# Swapping side chains on a minibinder against a Psychrobacter thioredoxin family protein

The target is a thioredoxin family protein from Psychrobacter.

Target sequence: MHNGNNIKALRARIIEASPNLCSAESSDKWWLLGTSGCHLCEIAEQLMVRFQSVQPITYENVDIADFNEDLMMEFATTIPVILTPSKRLDYPFSVMDLQQLLAHN

Starting minibinder: SPERFFEAAYEELRPIAEEYGMGEEFEELFERLFRILKEKGPKAARRELRKPVLALGRSDMGEFGRELLEKIRELRRRFQ

Folding the sequences together gives this model.
Amino acid sequence: MHNGNNIKALRARIIEASPNLCSAESSDKWWLLGTSGCHLCEIAEQLMVRFQSVQPITYENVDIADFNEDLMMEFATTIPVILTPSKRLDYPFSVMDLQQLLAHN
Amino acid sequence: SPERFFEAAYEELRPIAEEYGMGEEFEELFERLFRILKEKGPKAARRELRKPVLALGRSDMGEFGRELLEKIRELRRRFQ
């Protein structure tokens, strides 16, 4: 059972575990969680870039290899993952899924 | 001791990599990791060990990646 409060708490844990990652500037951004060399993460980013070109979202890449071990292991088998300020979306996802995420974010 | 951690990681991860036919790739990775450990320190080396293993997670090599991550986790517990 996940809701916006759970996602806000998760994003706060990520910021605490990776103080160089985010500032107040990142509070509105979508995060694309992954790591370099991850083929599905590259595909997901290509989709995000295309989506960003036609929709008013901002995102940044978040490398889970930089997390503390416990937090890293929460994502190790699910990347790529999109975290918005209030929702989580695990790969696979389509343009329609991103549109739904934006509409209900 | 970060050097002891990476030495143990080499010894204990190698049989897993050989089981999956990735022995040569594993040797190349650890040559690079020991260099990074000396030049940039243990935080950088740990990140560079994690990245290729994490990249396997959703691929057809996902079982290999999971076995590596579990062994790394076991090693971290022993060296804390």

All structures and effects here are computed rather than measured, with each outcome resting on how a model rates the predicted interface.

## R50->W

Swapping the binder's R50 for tryptophan leaves predicted affinity about the same. The arginine, on helix 3, hydrogen-bonds to the backbone of target A65 and F67 and rests against A65 and M72. Tryptophan gives up those bonds, makes one to target E69, and lies across E69, M72 and M73.

Elsewhere, binder R46 and R76 gain salt bridges to target E69 and D70 respectively, and binder R47 meets target A65. Gains and losses seem to cancel, and the starting design remains the current lead.

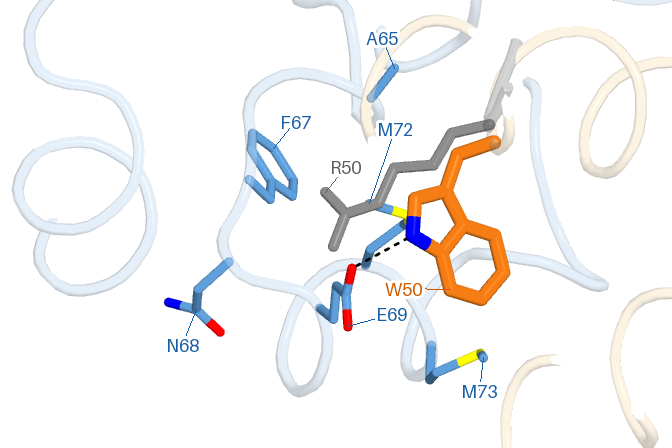
R50->W near target A65, F67, E69, M72 and M73, with the old side chain gray, the new one orange and target residues blue. These views use one predicted model apiece and draw its polar contacts as dashes; a bond that most other predictions lack is treated as absent in the text.

## R58->F/R76->M

With R58->F/R76->M, predicted affinity is much lower. Binder R58, on helix 3, sits against target L40 and T78 and hydrogen-bonds to the T78 backbone, while binder R76, on helix 4, only grazes target E69. After the swaps, the binder cannot be placed with confidence. Phenylalanine's side chain cannot make that hydrogen bond, which is a plausible cause, but either swap could contribute.

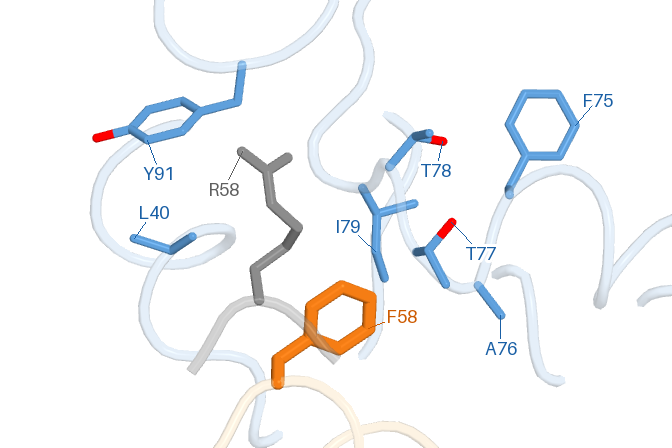
R58->F with target L40, T77, T78, I79 and Y91.

## L69->F

L69->F makes no real difference to predicted affinity. This helix 4 leucine brushes target M72, M73 and A76, and the larger ring makes fuller contact with both methionines. Aromatic rings generally suit methionine, but here the added contact brings no evident gain, so the current lead keeps its leucine.

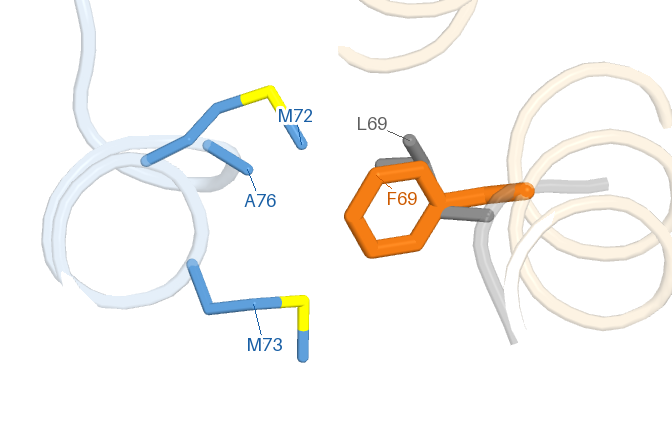
L69->F beside target M72, M73 and A76.

## L54->Y

Predicted affinity falls sharply with L54->Y. The leucine reaches from helix 3 into a hydrophobic patch formed by target I64, A65, M72 and A76, whereas the tyrosine variant has no dependable modelled position. Its long, rigid ring and polar hydroxyl are probably a poor match for a space that fits leucine.

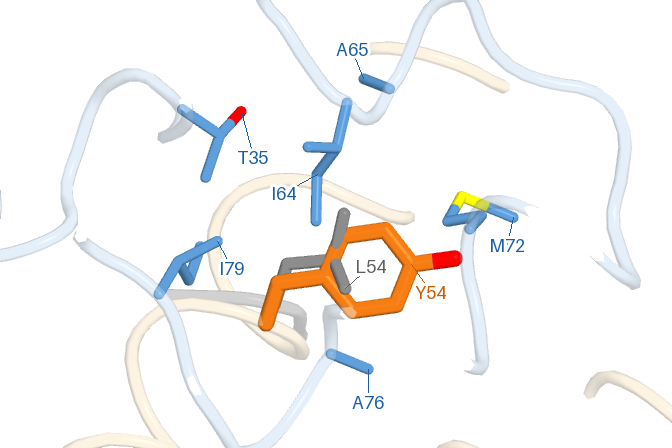
L54->Y among target I64, A65, M72 and A76.

## A55->V

The A55->V variant has lower predicted affinity. Binder A55, also on helix 3, sets its methyl group against target C38. With valine the binding arrangement becomes uncertain, suggesting that the two surfaces come too close here to admit a branched side chain.

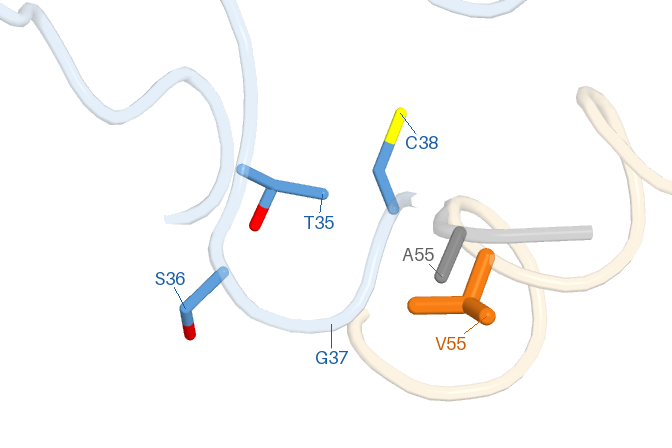
A55->V next to target T35, S36, G37 and C38.

## R73->N

Putting asparagine in place of binder R73 lowers predicted affinity. From helix 4, the arginine lies along target E69 and M73 and forms a salt bridge with D70. The variant gives no reliable contacts to compare, but asparagine is short and neutral, so it likely lacks both the reach and the charge for this acidic stretch.

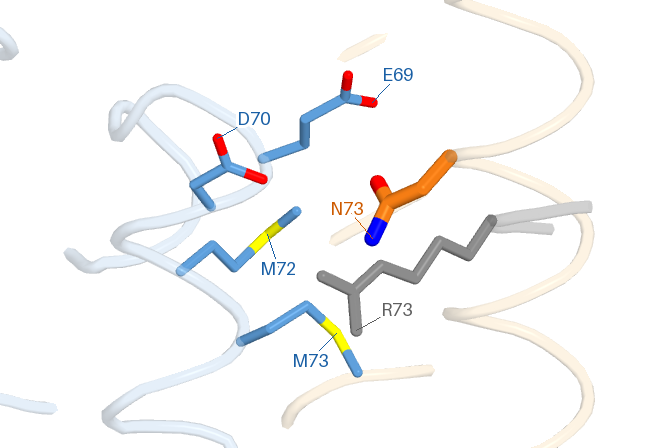
R73->N with target E69, D70, M72 and M73.

## R47->E

R47->E sends predicted affinity far lower. The arginine, on helix 3, touches target D66 and pairs with its negative charge. Glutamate would turn that attraction into repulsion, which may be why the model no longer settles on a way to dock the binder.

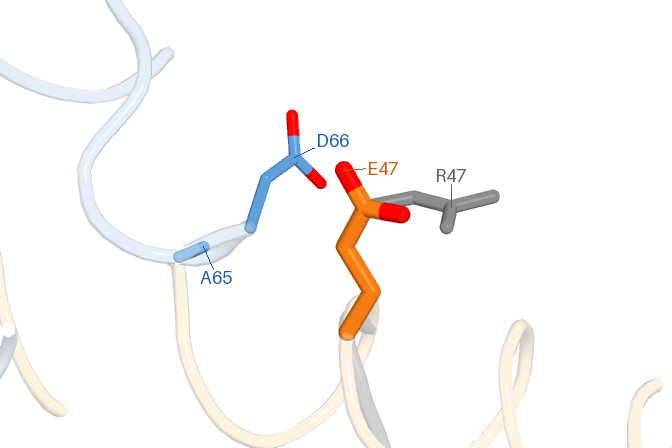
R47->E, laid onto the earlier design's pose, near target A65 and D66.

## A55->H/R73->Y

Together, A55->H/R73->Y give much lower predicted affinity. In the current lead, binder A55 meets target C38 and binder R73 bridges to target D70, but the variant's placement is unclear. Histidine may crowd the first site, and tyrosine removes the positive charge from the second. Their shares of the loss cannot be separated.

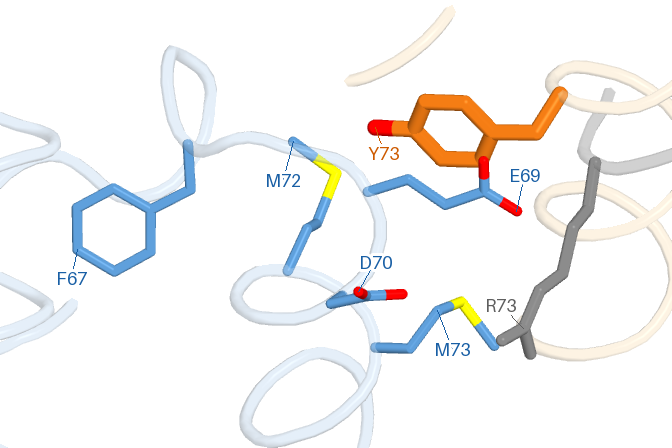
R73->Y near target E69, D70, M72 and M73.

## R58->M/L69->I

Predicted affinity is far lower for R58->M/L69->I, and no trustworthy complex emerges. Methionine keeps much of the length that binder R58 lays against target L40 and T78, but cannot donate its hydrogen bond. Isoleucine reshapes a side chain that only skims target M72, M73 and A76. The arginine has more to lose and is the likelier cause, although this pair does not isolate it.

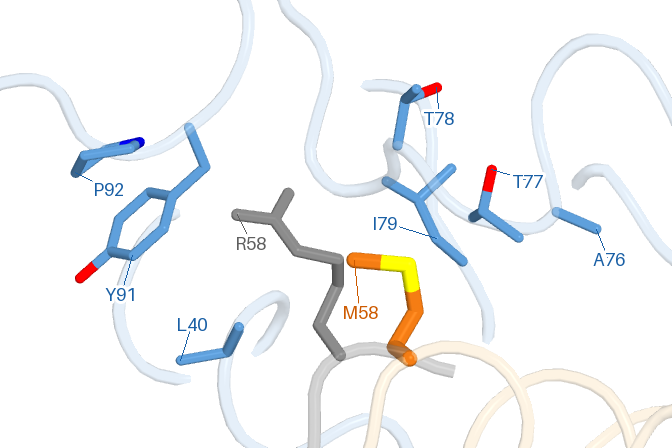
R58->M alongside target L40, T77, T78 and I79.

## A55->I

Isoleucine at binder position 55 lowers predicted affinity steeply. Alanine's contact with target C38 gives way to an uncertain fit. Isoleucine is one carbon larger than valine and costs more, as would be expected if space here is tight.

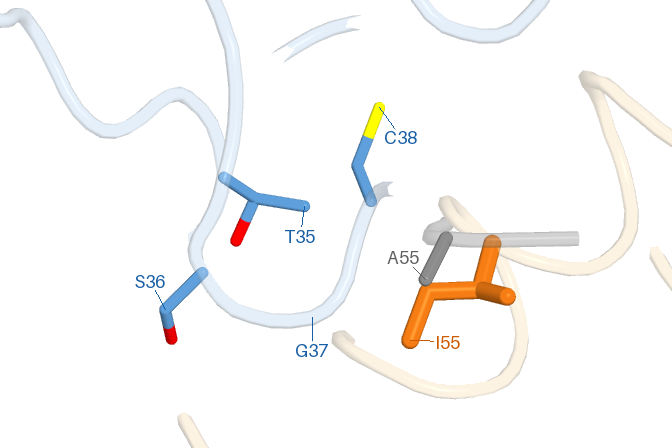
A55->I beside the target loop from T35 to C38.

## R58->V

On its own, R58->V leaves predicted affinity much lower. Valine's contacts cannot be read with confidence, but it is probably too short to cover target L40 and T78, and its side chain has no donor for the T78 backbone. Losing that hydrogen bond could explain the phenylalanine and methionine variants too.

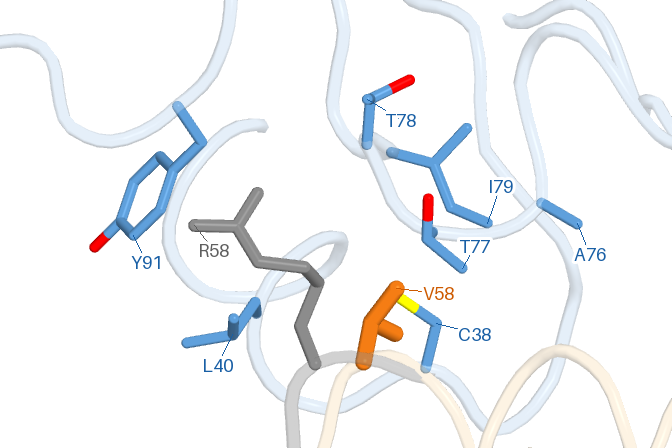
R58->V with target C38, L40, T77, T78 and I79.

## A55->S

A55->S comes out lower in predicted affinity, with the binder's position in doubt. Serine adds just a hydroxyl to the methyl that touches target C38, but that takes room, and burying it without a partner is costly. Taken together, the swaps here suggest a need for something both tiny and nonpolar. The starting design is still the current lead.

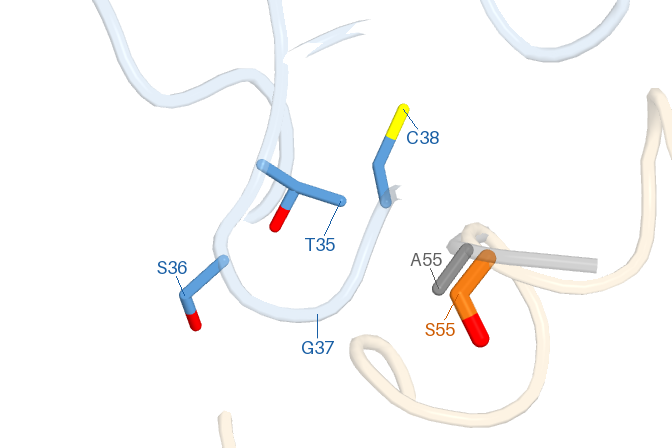
A55->S near target T35, S36, G37 and C38.

## Y10->K

With Y10->K, predicted affinity is much higher. Binder position 10 lies on helix 1, and neither tyrosine nor lysine keeps any consistent contact with the target, so the contacts do not explain the gain. Added positive charge might suit the acidic binding site, or the swap might alter how the binder's helices settle, but both ideas are conjecture. This variant becomes the current lead.

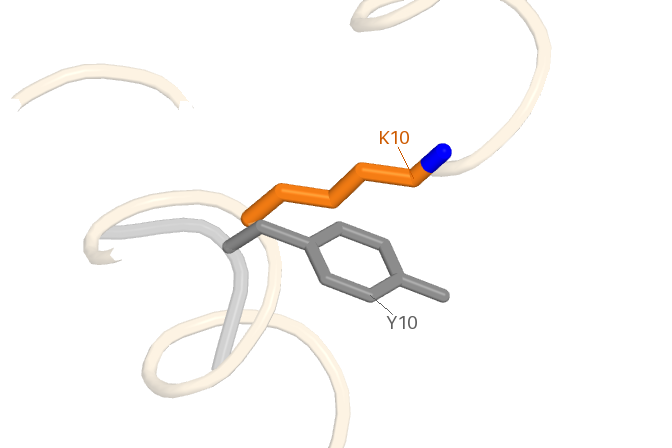
Y10->K, with no target residue near enough to draw.

## R50->W on the K10 background

Made in the current lead, R50->W gives much lower predicted affinity. Arginine's hydrogen bonds to the backbone of target A65 and F67 disappear, and tryptophan leans on target E69 and M72. Binder R76 also picks up a contact with target E69.

Compared with the same swap in the starting design, the ring lacks both its hydrogen bond to E69 and its contact with M73, so it may no longer repay what arginine supplied. The current lead keeps R50.

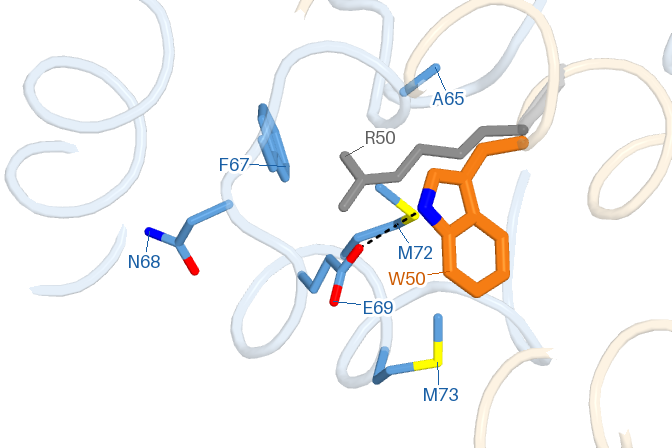
R50->W with target A65, F67, E69, M72 and M73.

## L68->M

Predicted affinity drops a long way with L68->M. Neither side chain at this helix 4 position has a lasting contact with the target, and binder R73 even gains a salt bridge to target D70 relative to the current lead. The contacts leave the loss unexplained, though leucine may support the binder's own fold better than flexible methionine. The swap is not kept.

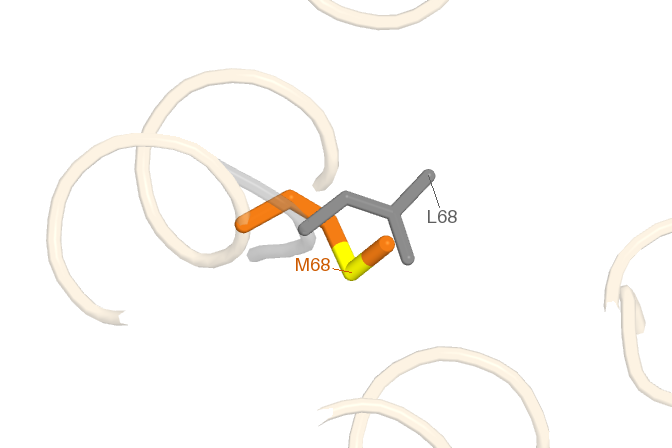
L68->M, with no target residue close enough to show.

## R50->W/G57->L

The pair R50->W/G57->L raises predicted affinity, and both swaps join K10 in the current lead. Tryptophan again gives up arginine's backbone hydrogen bonds, this time covering target E69, M72 and M73. Farther along helix 3, binder G57 has no regular contact with the target, and its replacement only just reaches target A76. Binder K51 also gains a contact with target A65.

Since R50->W alone is strongly unfavorable on this background, G57->L makes the difference when tryptophan is present. Leucine favors helices far more than glycine does, so it may steady helix 3 and help seat the ring. Whether it would help alongside R50 is untested.

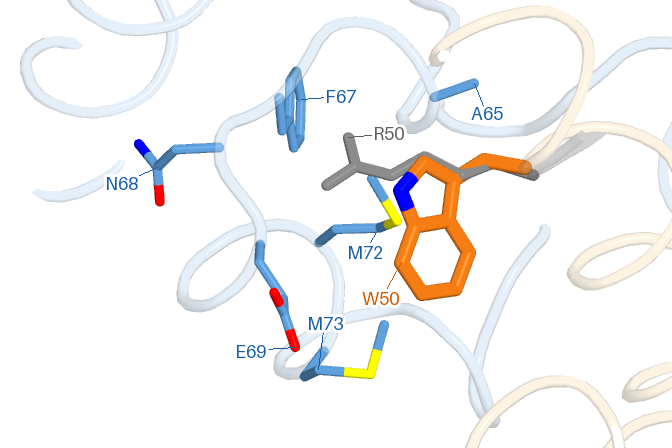
R50->W, from the paired swap, near target A65, E69, M72 and M73.

## Y10->K/R50->W/G57->L together

The best design overall carries these three swaps, and its predicted affinity is much higher than that of the start. Its complex is modelled with confidence, with helices 3 and 4 facing the target.

Final sequence: SPERFFEAAKEELRPIAEEYGMGEEFEELFERLFRILKEKGPKAARRELWKPVLALLRSDMGEFGRELLEKIRELRRRFQ

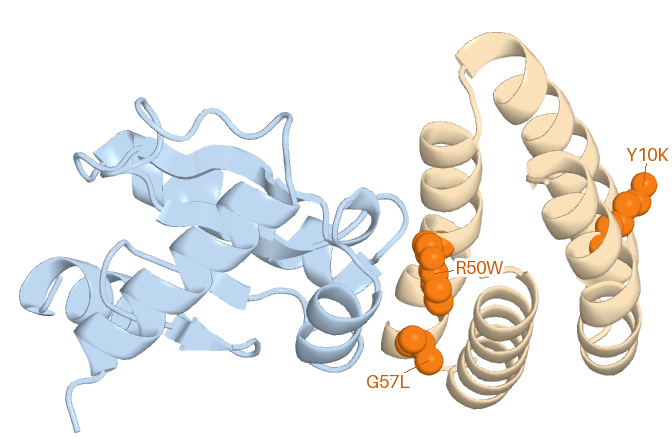
The whole final complex, with the target pale blue, the binder pale orange and the side chains from Y10->K/R50->W/G57->L as orange spheres.

## What this target wants from a binder

The predictions favor a closely fitted hydrophobic center. Binder L54 nestles among target T35, I64, A65, M72 and A76, and binder A55 lies against target G37 and C38. Tyrosine at 54 and anything larger than alanine at 55 look best avoided. Binder position 69, by target M73, is more forgiving and accepts leucine or phenylalanine.

Around that center, they favor long, positive side chains. Binder R47 pairs with target D66, binder K51 with target D63, and binder R73 and R76 with target E69. Binder R58 rests on target L40 and the T77 to I79 loop, hydrogen-bonding to that loop's backbone. Every variant that removes or reverses the charge at 47, 58 or 73 has lower predicted affinity.

At binder position 50, they favor tryptophan over target M72 and M73 only when leucine occupies 57. Away from the interface, they prefer lysine to tyrosine at 10 and leucine to methionine at 68, so a position with no target contact should not be assumed free to change.